# Reading edits to a minibinder against a ferritin-like protein

The target is a ferritin-like diiron domain-containing protein.

Target sequence: MDVQRAITGLNQCLAIEYATMIQYLQNSFLIQGLEREYLAGLFRDRAKGEMGHAERLGDKIVALGGIPTIEPALIAQSLEVAEMLGQGLAAEREALKALTTLLSEVGDDVPLRVFVEQLCLDTQEHIESFEKLLAQKRLIIATKEVRLKQVA

Starting binder sequence: SSPRELARKSLKAMRRLSRATKTQRFTLKQIDSLEILALAIVQAAEESGNEAVIREVRRLGDGALARLGEQRRELRAA

Predicted complex (target, then binder):
């Protein structure tokens, strides 16, 4: 294992976890109206999960002799819940890409490989959840548009 | 959240949404957000594995989505 390349990849993942932690927490603050009680909770729970991932990544970087980054990756913001979902999906996809690249750098370090693989699974679950919601929302729009044409 | 908690919270949330769609009128932006809310609540109910709750949450959600769609059509026609 090239330790310096592993530290670099871990820090790339950490930067994304910081960004998603902040992004989801901010989403939970900005949601208004009837949906706030439920959806803000979902985003807040997601942010707590990202904080847990960040803690583990930071500890691993130090254990390898590196210094954890303090610079988050790009943070998106929106006042619209639909855009928040799209932005979350994009961020989780970037996270999975970074984790997949990191997985190629961990070599024969089995404990580190297992750690990265668990993060991949968690990230994939998030991706699938966002994808399902967005796909179902698009289906609602398409069904309503077909119905409007039939009435006209 | 535990399966039992998911079932309880999703049912409570969907009952609130269902009631609101019967009694309130919303803007187009609000309708988009509430449709996402309904879908997220159904997803949580499904994750609970409680078949009775899933059936009820889906039933209430279908009704709420239908009423939101009707409001959307009325807003676009005006």
């Amino acid at each position: 294992m090239d330790v310096q390349r592993a530290i670099t990849g871990l820090n790339q993942c950490l930067a994304i976890e910081y960004a998603t932690m902040i992004q989801y927490l901010q989403n939970s603050f900005l949601i208004q109206g009837l949906e706030r009680e439920y959806l803000a909770g979902l985003f807040r729970d997601r942010a707590k999960g990202e904080m847990g991932h960040a803690e583990r990544l930071g500890d691993k970087i130090v254990a390898l002799g590196g210094i954890p980054t303090i610079e988050p990756a790009l943070i998106a913001q929106s006042l619209e819940v639909a855009e928040m979902l799209g932005q979350g999906l994009a961020a989780e996809r970037e996270a999975l890409k970074a984790l997949t690249t990191l997985l190629s750098e961990v070599g024969d370090d089995v404990p580190l490989r297992v750690f990265v693989e668990q993060l991949c699974l968690d990230t994939q679950e998030h991706i699938e959840s966002f994808e399902k919601l967005l796909a179902q929302k698009r289906l609602i729009i398409a069904t309503k548009e077909v119905r409007l044409k039939q009435v006209a | 959240s535990s399966p039992r908690e998911l079932a309880r919270k999703s049912l409570k949330a969907m009952r609130r949404l269902s009631r609101a769609t019967k009694t309130q009128r919303f803007t187009l932006k609000q309708i988009d957000s509430l449709e996402i809310l309904a879908l997220a609540i159904v997803q949580a109910a499904e994750e609970s594995g409680n078949e009775a709750v899933i059936r009820e949450v889906r039933r209430l959600g279908d009704g709420a989505l239908a009423r939101l769609g009707e409001q959307r059509r009325e807003l676009r026609a005006a």

Every structure and every effect on binding described here comes from computation, not from measurement.

## 1. D32Y

Binder D32, in helix 2, forms a salt bridge with target K137. What happens when it becomes tyrosine?

The edit is predicted to be strongly deleterious, so the starting design remains the template, the best design so far. Y32 touches target K137 and I141, but the salt bridge is gone and neighboring binder residues lose contacts. Added bulk seems a poor substitute for charge pairing.

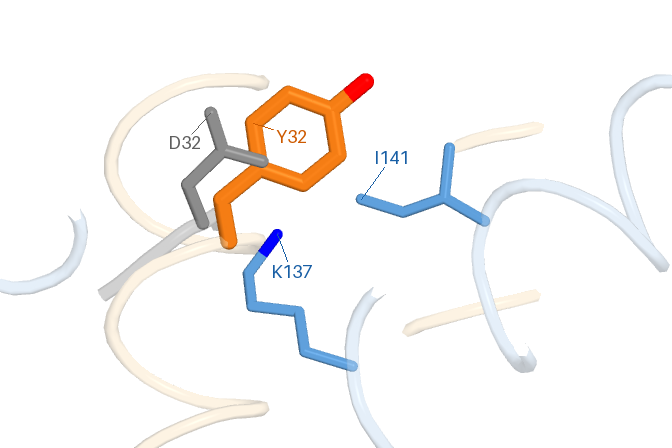
D32Y is shown with the old side chain in gray, the new one in orange, and target K137 and I141 in blue. Here and below, any dashes link polar atoms that lie close in one sampled model; the text goes by what most predictions agree on, which may be fewer bonds.

## 2. L34Y

In helix 2, binder L34 rests against the target's L34 and E35. How does a tyrosine fare there?

It is predicted to be deleterious and is dropped. Y34 reaches the same target residues, while binder S33 loses its packing against target E35. The larger ring may disturb its neighbor without finding a new partner.

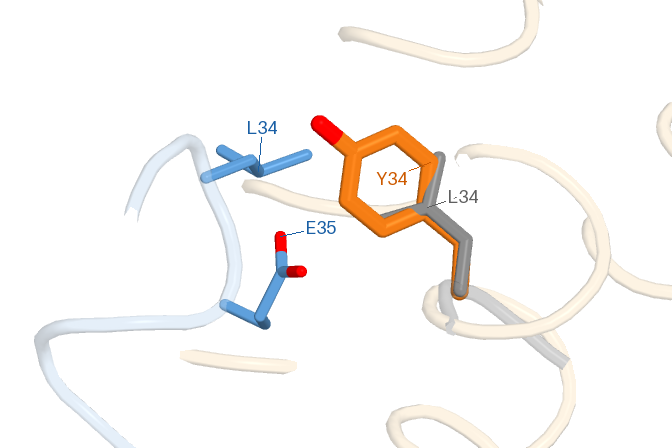
Binder edit L34Y appears beside target L34 and E35.

## 3. E35R and L39K

On helix 2, binder E35 makes salt bridges to target K137 and K144, and binder L39 lies against target Q136, K137 and I140. What follows when both become positively charged?

The pair is predicted to be strongly deleterious and is discarded. The binder can no longer be placed reliably on the target. Repulsion from the target's lysines is plausible, but this round cannot separate the two edits.

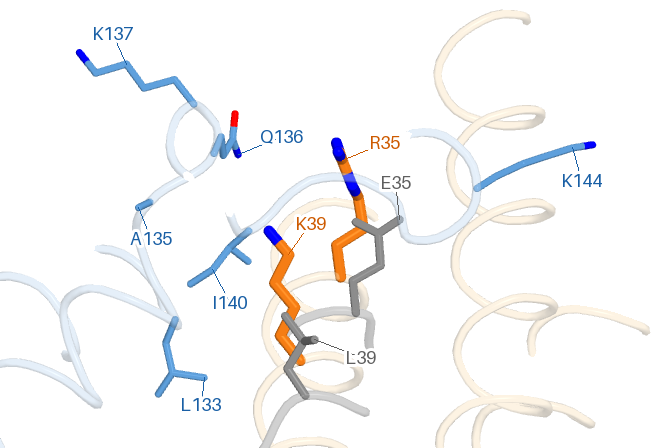
Binder edits E35R and L39K are drawn with target Q136, K137, I140 and K144.

## 4. L39P

What if binder L39, with its contacts to target Q136, K137 and I140, changes to proline on its own?

A strongly deleterious effect is predicted, and the template stands. No dependable bound arrangement emerges. Proline lacks a backbone amide hydrogen, so it probably distorts helix 2 as well as removing leucine's packing.

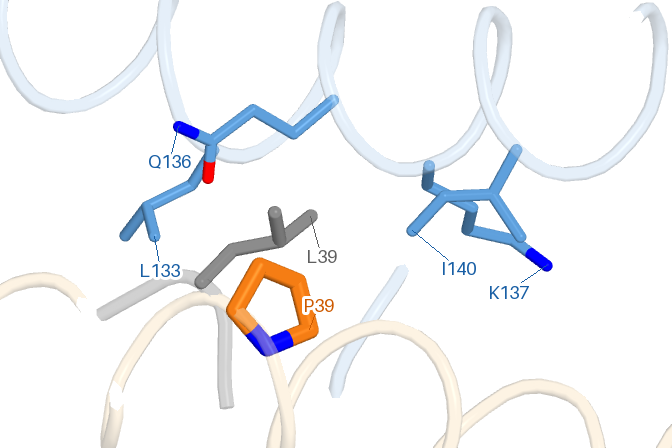
Binder edit L39P is shown among target L133, Q136, K137 and I140.

## 5. L39Q

Glutamine is polar and compatible with helices. How does it compare with binder L39 against target Q136, K137 and I140?

This edit is predicted to be strongly deleterious, so leucine stays. Q39 touches only target Q136. Binder E35 and E46 lose their salt bridges to target K144 and K132, respectively, and binder Q43 leaves target L133. Leucine's fit may help seat this whole stretch of helix.

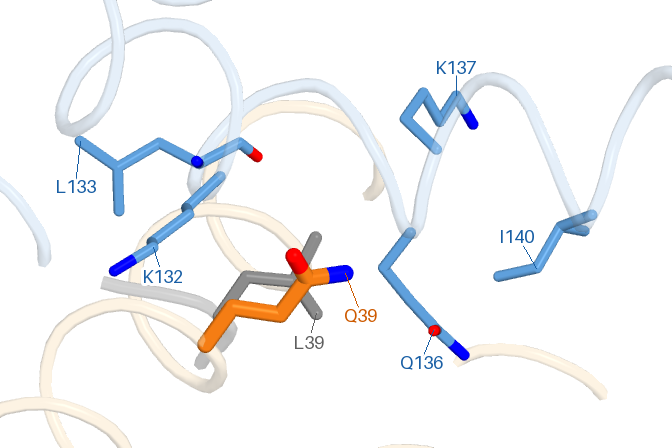
Binder edit L39Q appears with target K132, L133, Q136, K137 and I140.

## 6. R72S and R73E

In helix 3, binder R72 lies near target K137 and K144, while binder R73 sits near target R147 and touches target L148. What do serine at 72 and glutamate at 73 do?

Together they are predicted to be beneficial, and both enter the template. S72 only grazes target K144, and E73 forms a salt bridge with target R147. Relief of repulsion between positive charges is the likely reason, though neither edit can be credited alone.

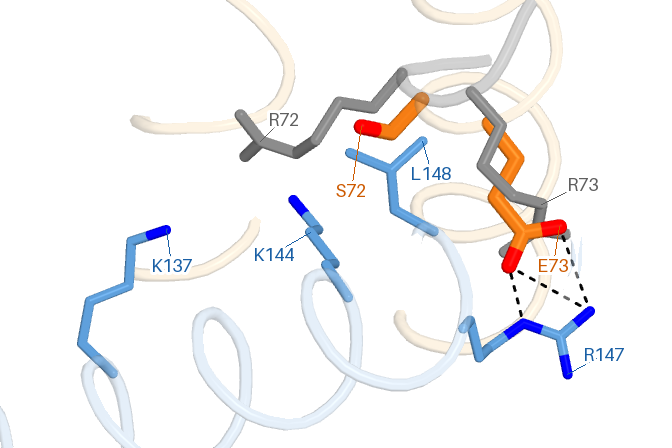
R72S and R73E are shown with target K137, K144, R147 and L148.

## 7. A44I

Binder A44, in helix 2, makes only glancing contact with target Y38. What does the larger isoleucine bring?

The prediction is deleterious, and the edit is left out. I44 has no consistent contact with the target. The contacts say little about why, but there may be too little room for a branched side chain.

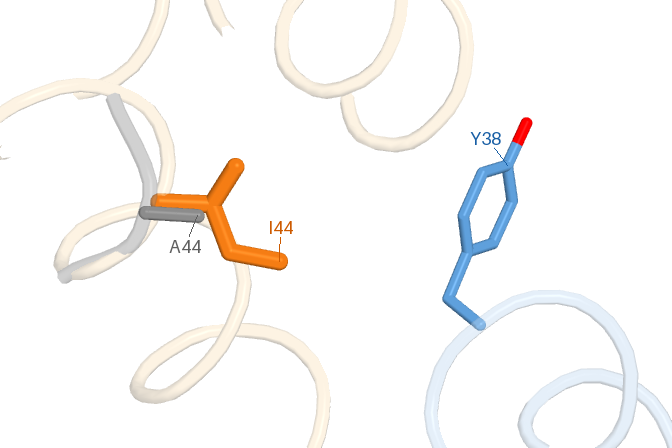
A44I is drawn alongside target Y38.

## 8. L37I

Binder L37, in helix 2, nestles against target E35, Y38 and L39. Does switching to its isomer, isoleucine, matter?

The switch is predicted to be strongly deleterious and is not kept. I37 retains the same partners, and new contacts even appear elsewhere, including a salt bridge from binder D32 to target K144. The contacts do not explain the result; branching closer to the backbone may suit the helix or its packing poorly.

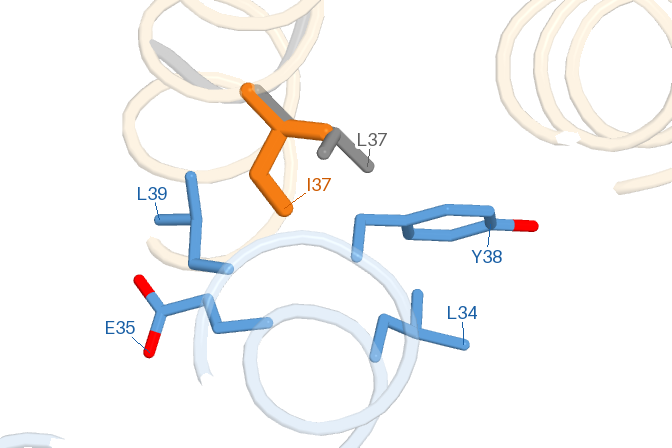
L37I is shown against target L34, E35, Y38 and L39.

## 9. R16Y and L34V

Binder R16, in helix 1, forms a salt bridge with target E37, and both it and binder L34 touch the target's L34. How do tyrosine at 16 and valine at 34 perform together?

The combination is predicted to be deleterious, leaving the template unchanged. V34 still meets target L34, as binder A20 and F26 now do, but Y16 makes no lasting target contact. The lost salt bridge, the shorter side chain at 34, or both could be responsible.

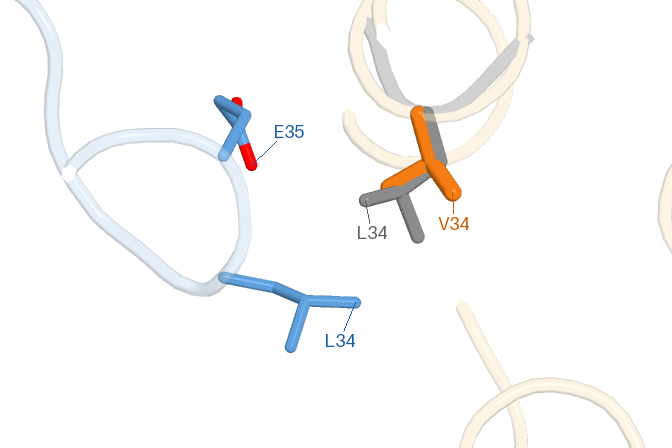
Binder edit L34V appears with target L34 and E35.

## 10. V53T and S72R

In helix 3, binder V53 has no regular target contact, and binder S72 just brushes target K144. What results from threonine at 53 and a return to arginine at 72?

These edits are predicted to be deleterious, and neither is retained. R72 again sits near the positive charge of target K137, while T53 makes no stable target contact. Renewed repulsion would agree with round 6, although threonine could also unsettle the binder's helix.

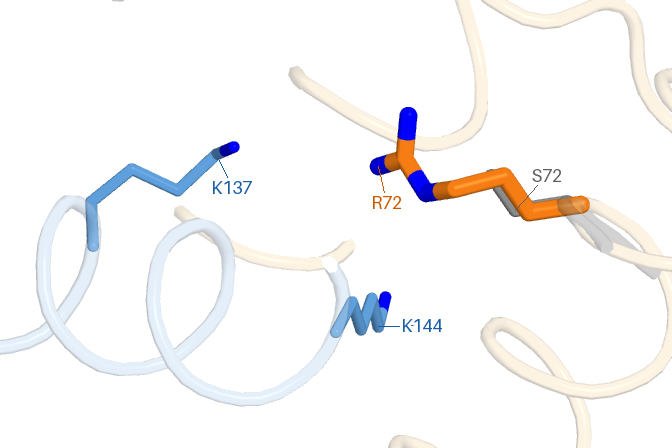
S72R is drawn with target K137 and K144.

## 11. S33F

Binder S33, in helix 2, touches target E35 and hydrogen-bonds to it. What comes of exchanging it for phenylalanine?

The exchange is predicted to be beneficial and joins the template. F33 lies against target I31, Q32, G33, L39 and V81. Covering this largely nonpolar patch apparently outweighs losing the hydrogen bond, the salt bridge from binder R16 to target E37, and the contact of binder I36 with target L85.

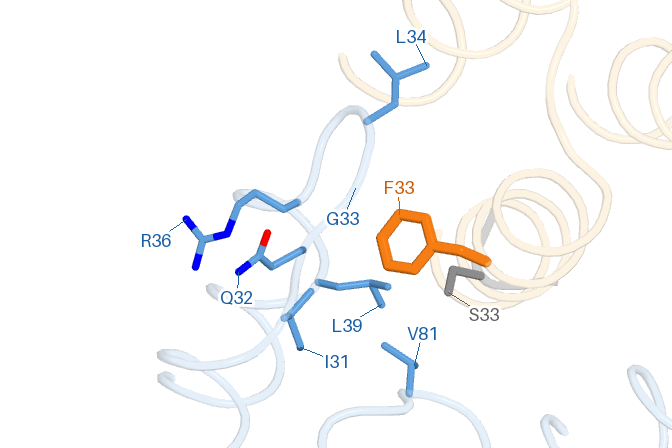
S33F is shown with target I31, Q32, G33, L39 and V81.

## 12. I41V

Binder I41, in helix 2, leans on target Y38. What is the effect of trimming it to valine?

It is predicted to be neutral, and the template keeps isoleucine. V41 still reaches target Y38, which suggests that the extra carbon contributes little.

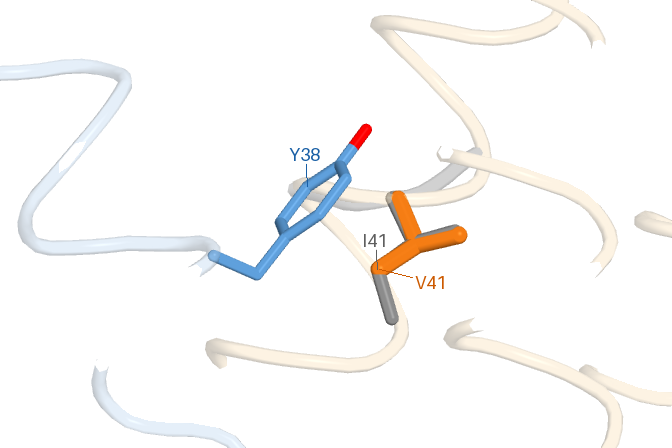
I41V appears next to target Y38.

## 13. R76L

Binder R76, in helix 3, touches target L148 and lies near the positive charge of target K144. How does an uncharged leucine compare?

The predicted effect is neutral, so the edit is not adopted. L76 preserves the contact with target L148 and removes the close approach of like charges. That repulsion may be weak near the binder's end, where side chains can often move freely.

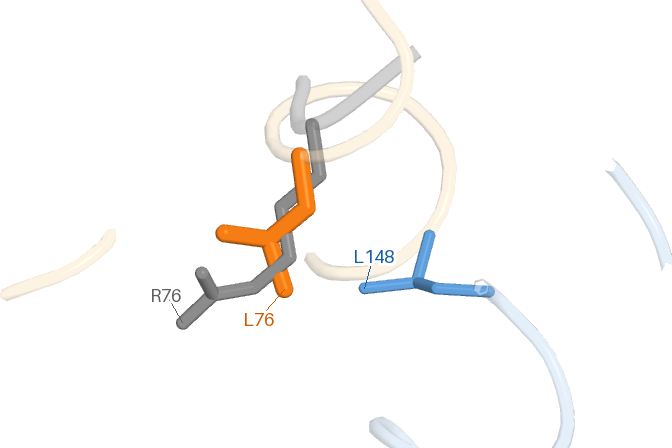
R76L is drawn beside target L148.

## 14. I36D

Binder I36, in helix 2, contacts target V81, A82 and K137. What happens with a negatively charged aspartate in its place?

Aspartate is predicted to be strongly deleterious, and isoleucine stays. The modelling yields no trustworthy placement of the binder. Despite the nearby lysine, burying a charge against target V81 and A82 is probably costly.

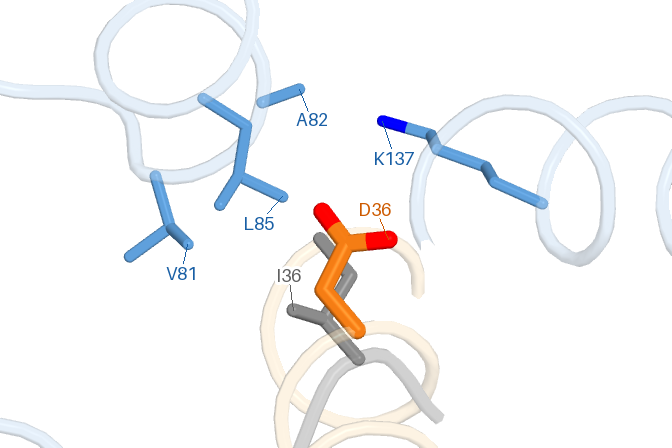
I36D is shown with target V81, A82, L85 and K137.

## 15. L39I

Binder L39 still sits against target Q136, K137 and I140. How does isoleucine, equally large and also nonpolar, do there?

The outcome is predicted to be strongly deleterious, and the edit is set aside. I39 keeps those partners and adds target L133, but binder Q43 loses its packing and backbone hydrogen bond with target S129 and gains contact with target K132. The altered branching may shift the helix enough to spoil a neighboring interaction.

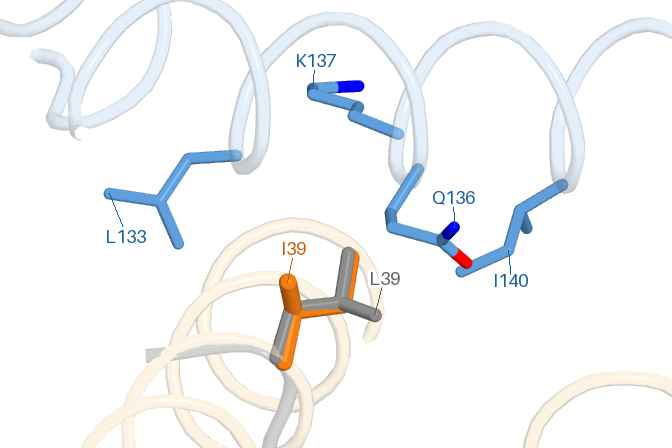
Binder edit L39I appears among target L133, Q136, K137 and I140.

## 16. L39Y

What does an aromatic tyrosine do where binder L39 meets target Q136, K137 and I140?

It is predicted to be strongly deleterious, so the template retains leucine. Y39 touches target Q136 and I140 but not K137. Taken with the earlier edits here, this suggests a site that depends on leucine's shape as well as its nonpolar character.

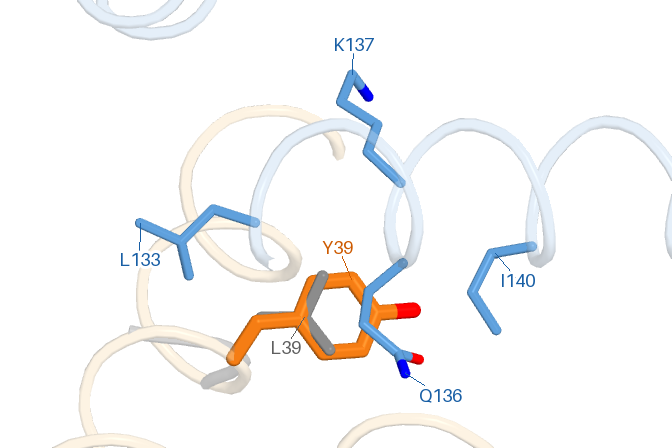
Binder edit L39Y is drawn with target L133, Q136, K137 and I140.

## 17. A44G

Binder A44 only skims target Y38. What happens when glycine removes its methyl group?

The edit is predicted to be beneficial and is carried into the template. G44 itself hardly meets target Y38, but binder S10, in helix 1, now rests against that residue. Although glycine usually destabilizes helices, the freed space may let the ring settle closer, consistent with the isoleucine result in round 7.

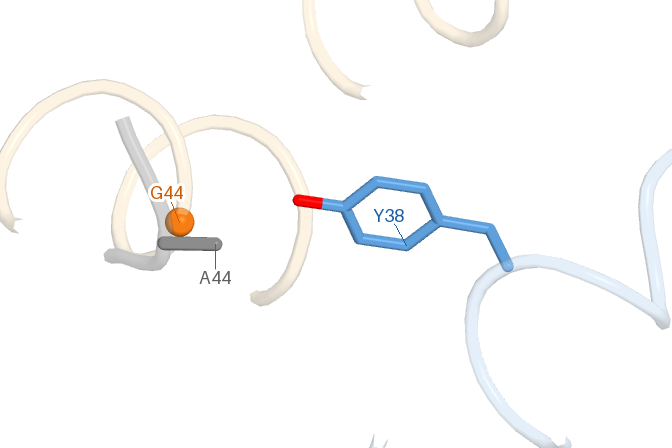
A44G is shown beside target Y38.

## 18. K9R

Binder K9, in helix 1, lies along target Y38. Does arginine change the picture?

Arginine is predicted to be neutral, and lysine remains. R9 keeps the contact with target Y38 and adds a salt bridge to target D45. If that pair is exposed to water, it may offer little net gain.

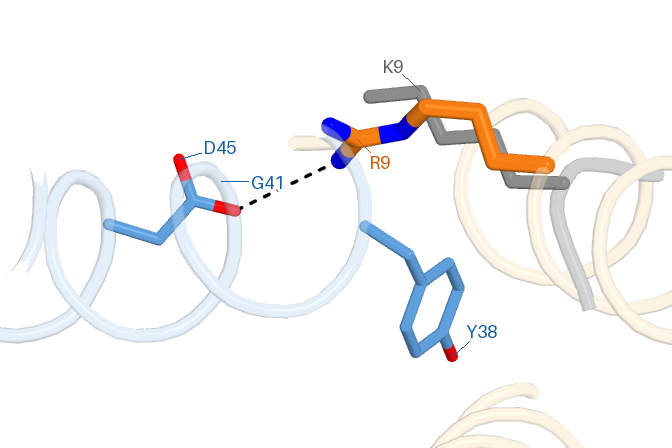
K9R appears with target Y38, G41 and D45.

## 19. E73K

Binder E73 touches target R147 and forms a salt bridge with it. What does reversing its charge with lysine do?

The reversal is predicted to be neutral and is not carried forward. K73 puts a positive charge near target R147, and binder S72 loses a hydrogen bond to target K144. The salt bridge therefore seems dispensable. The benefit in round 6 may owe more to position 72, though no round changes that position alone.

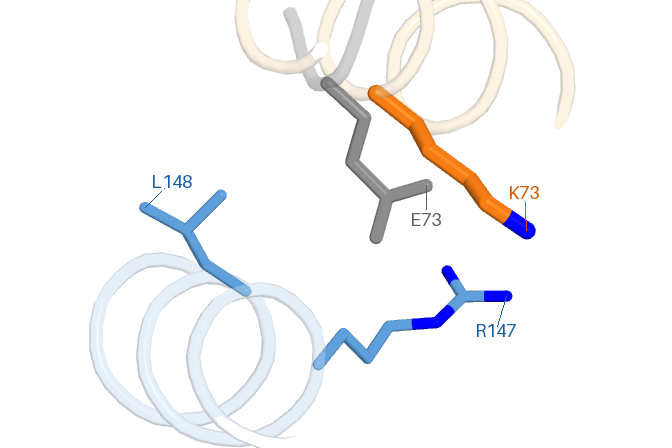
E73K is drawn with target R147 and L148.

## What the predictions favor

The best design is the template from round 17, carrying S33F, A44G, R72S and R73E. Together these edits are predicted to be strongly beneficial relative to the start, and the interface is modelled with confidence.

Final binder sequence: SSPRELARKSLKAMRRLSRATKTQRFTLKQIDFLEILALAIVQGAEESGNEAVIREVRRLGDGALARLGEQSEELRAA

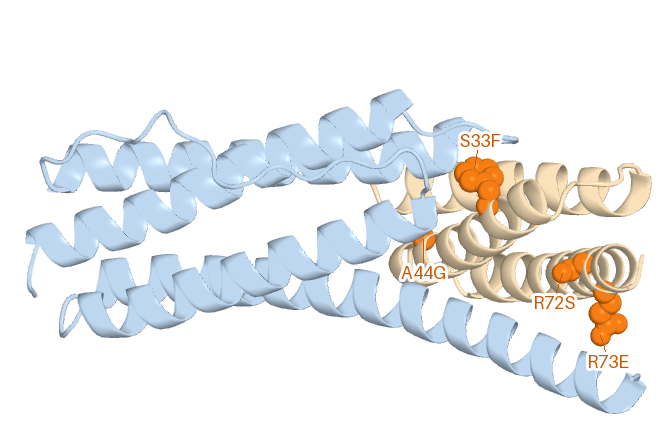
The whole final complex shows the target in pale blue, the binder in pale orange, and side chains that differ from the start as orange spheres.

The predictions favor a closely fitted nonpolar core on binder helix 2. It has phenylalanine at 33 for the patch around target I31 and V81, isoleucine at 36 for target V81 and A82, and leucines at 34, 37 and 39. Around target Y38, they favor glycine at binder position 44 and accept either isoleucine or valine at 41.

Beside this core, they favor acidic binder residues facing target K137 and K144. The evidence is clearest for binder D32, since binder E35 changes only as part of a pair. A small, uncharged residue at binder position 72 also appears preferable, whereas positions 9, 73 and 76 tolerate the single edits tried.

The predictions argue against a charge at binder position 36, tyrosine at 32 or 34, and added bulk at 44. They also strongly disfavor replacing the binder's leucine at 37 or 39, even with isoleucine.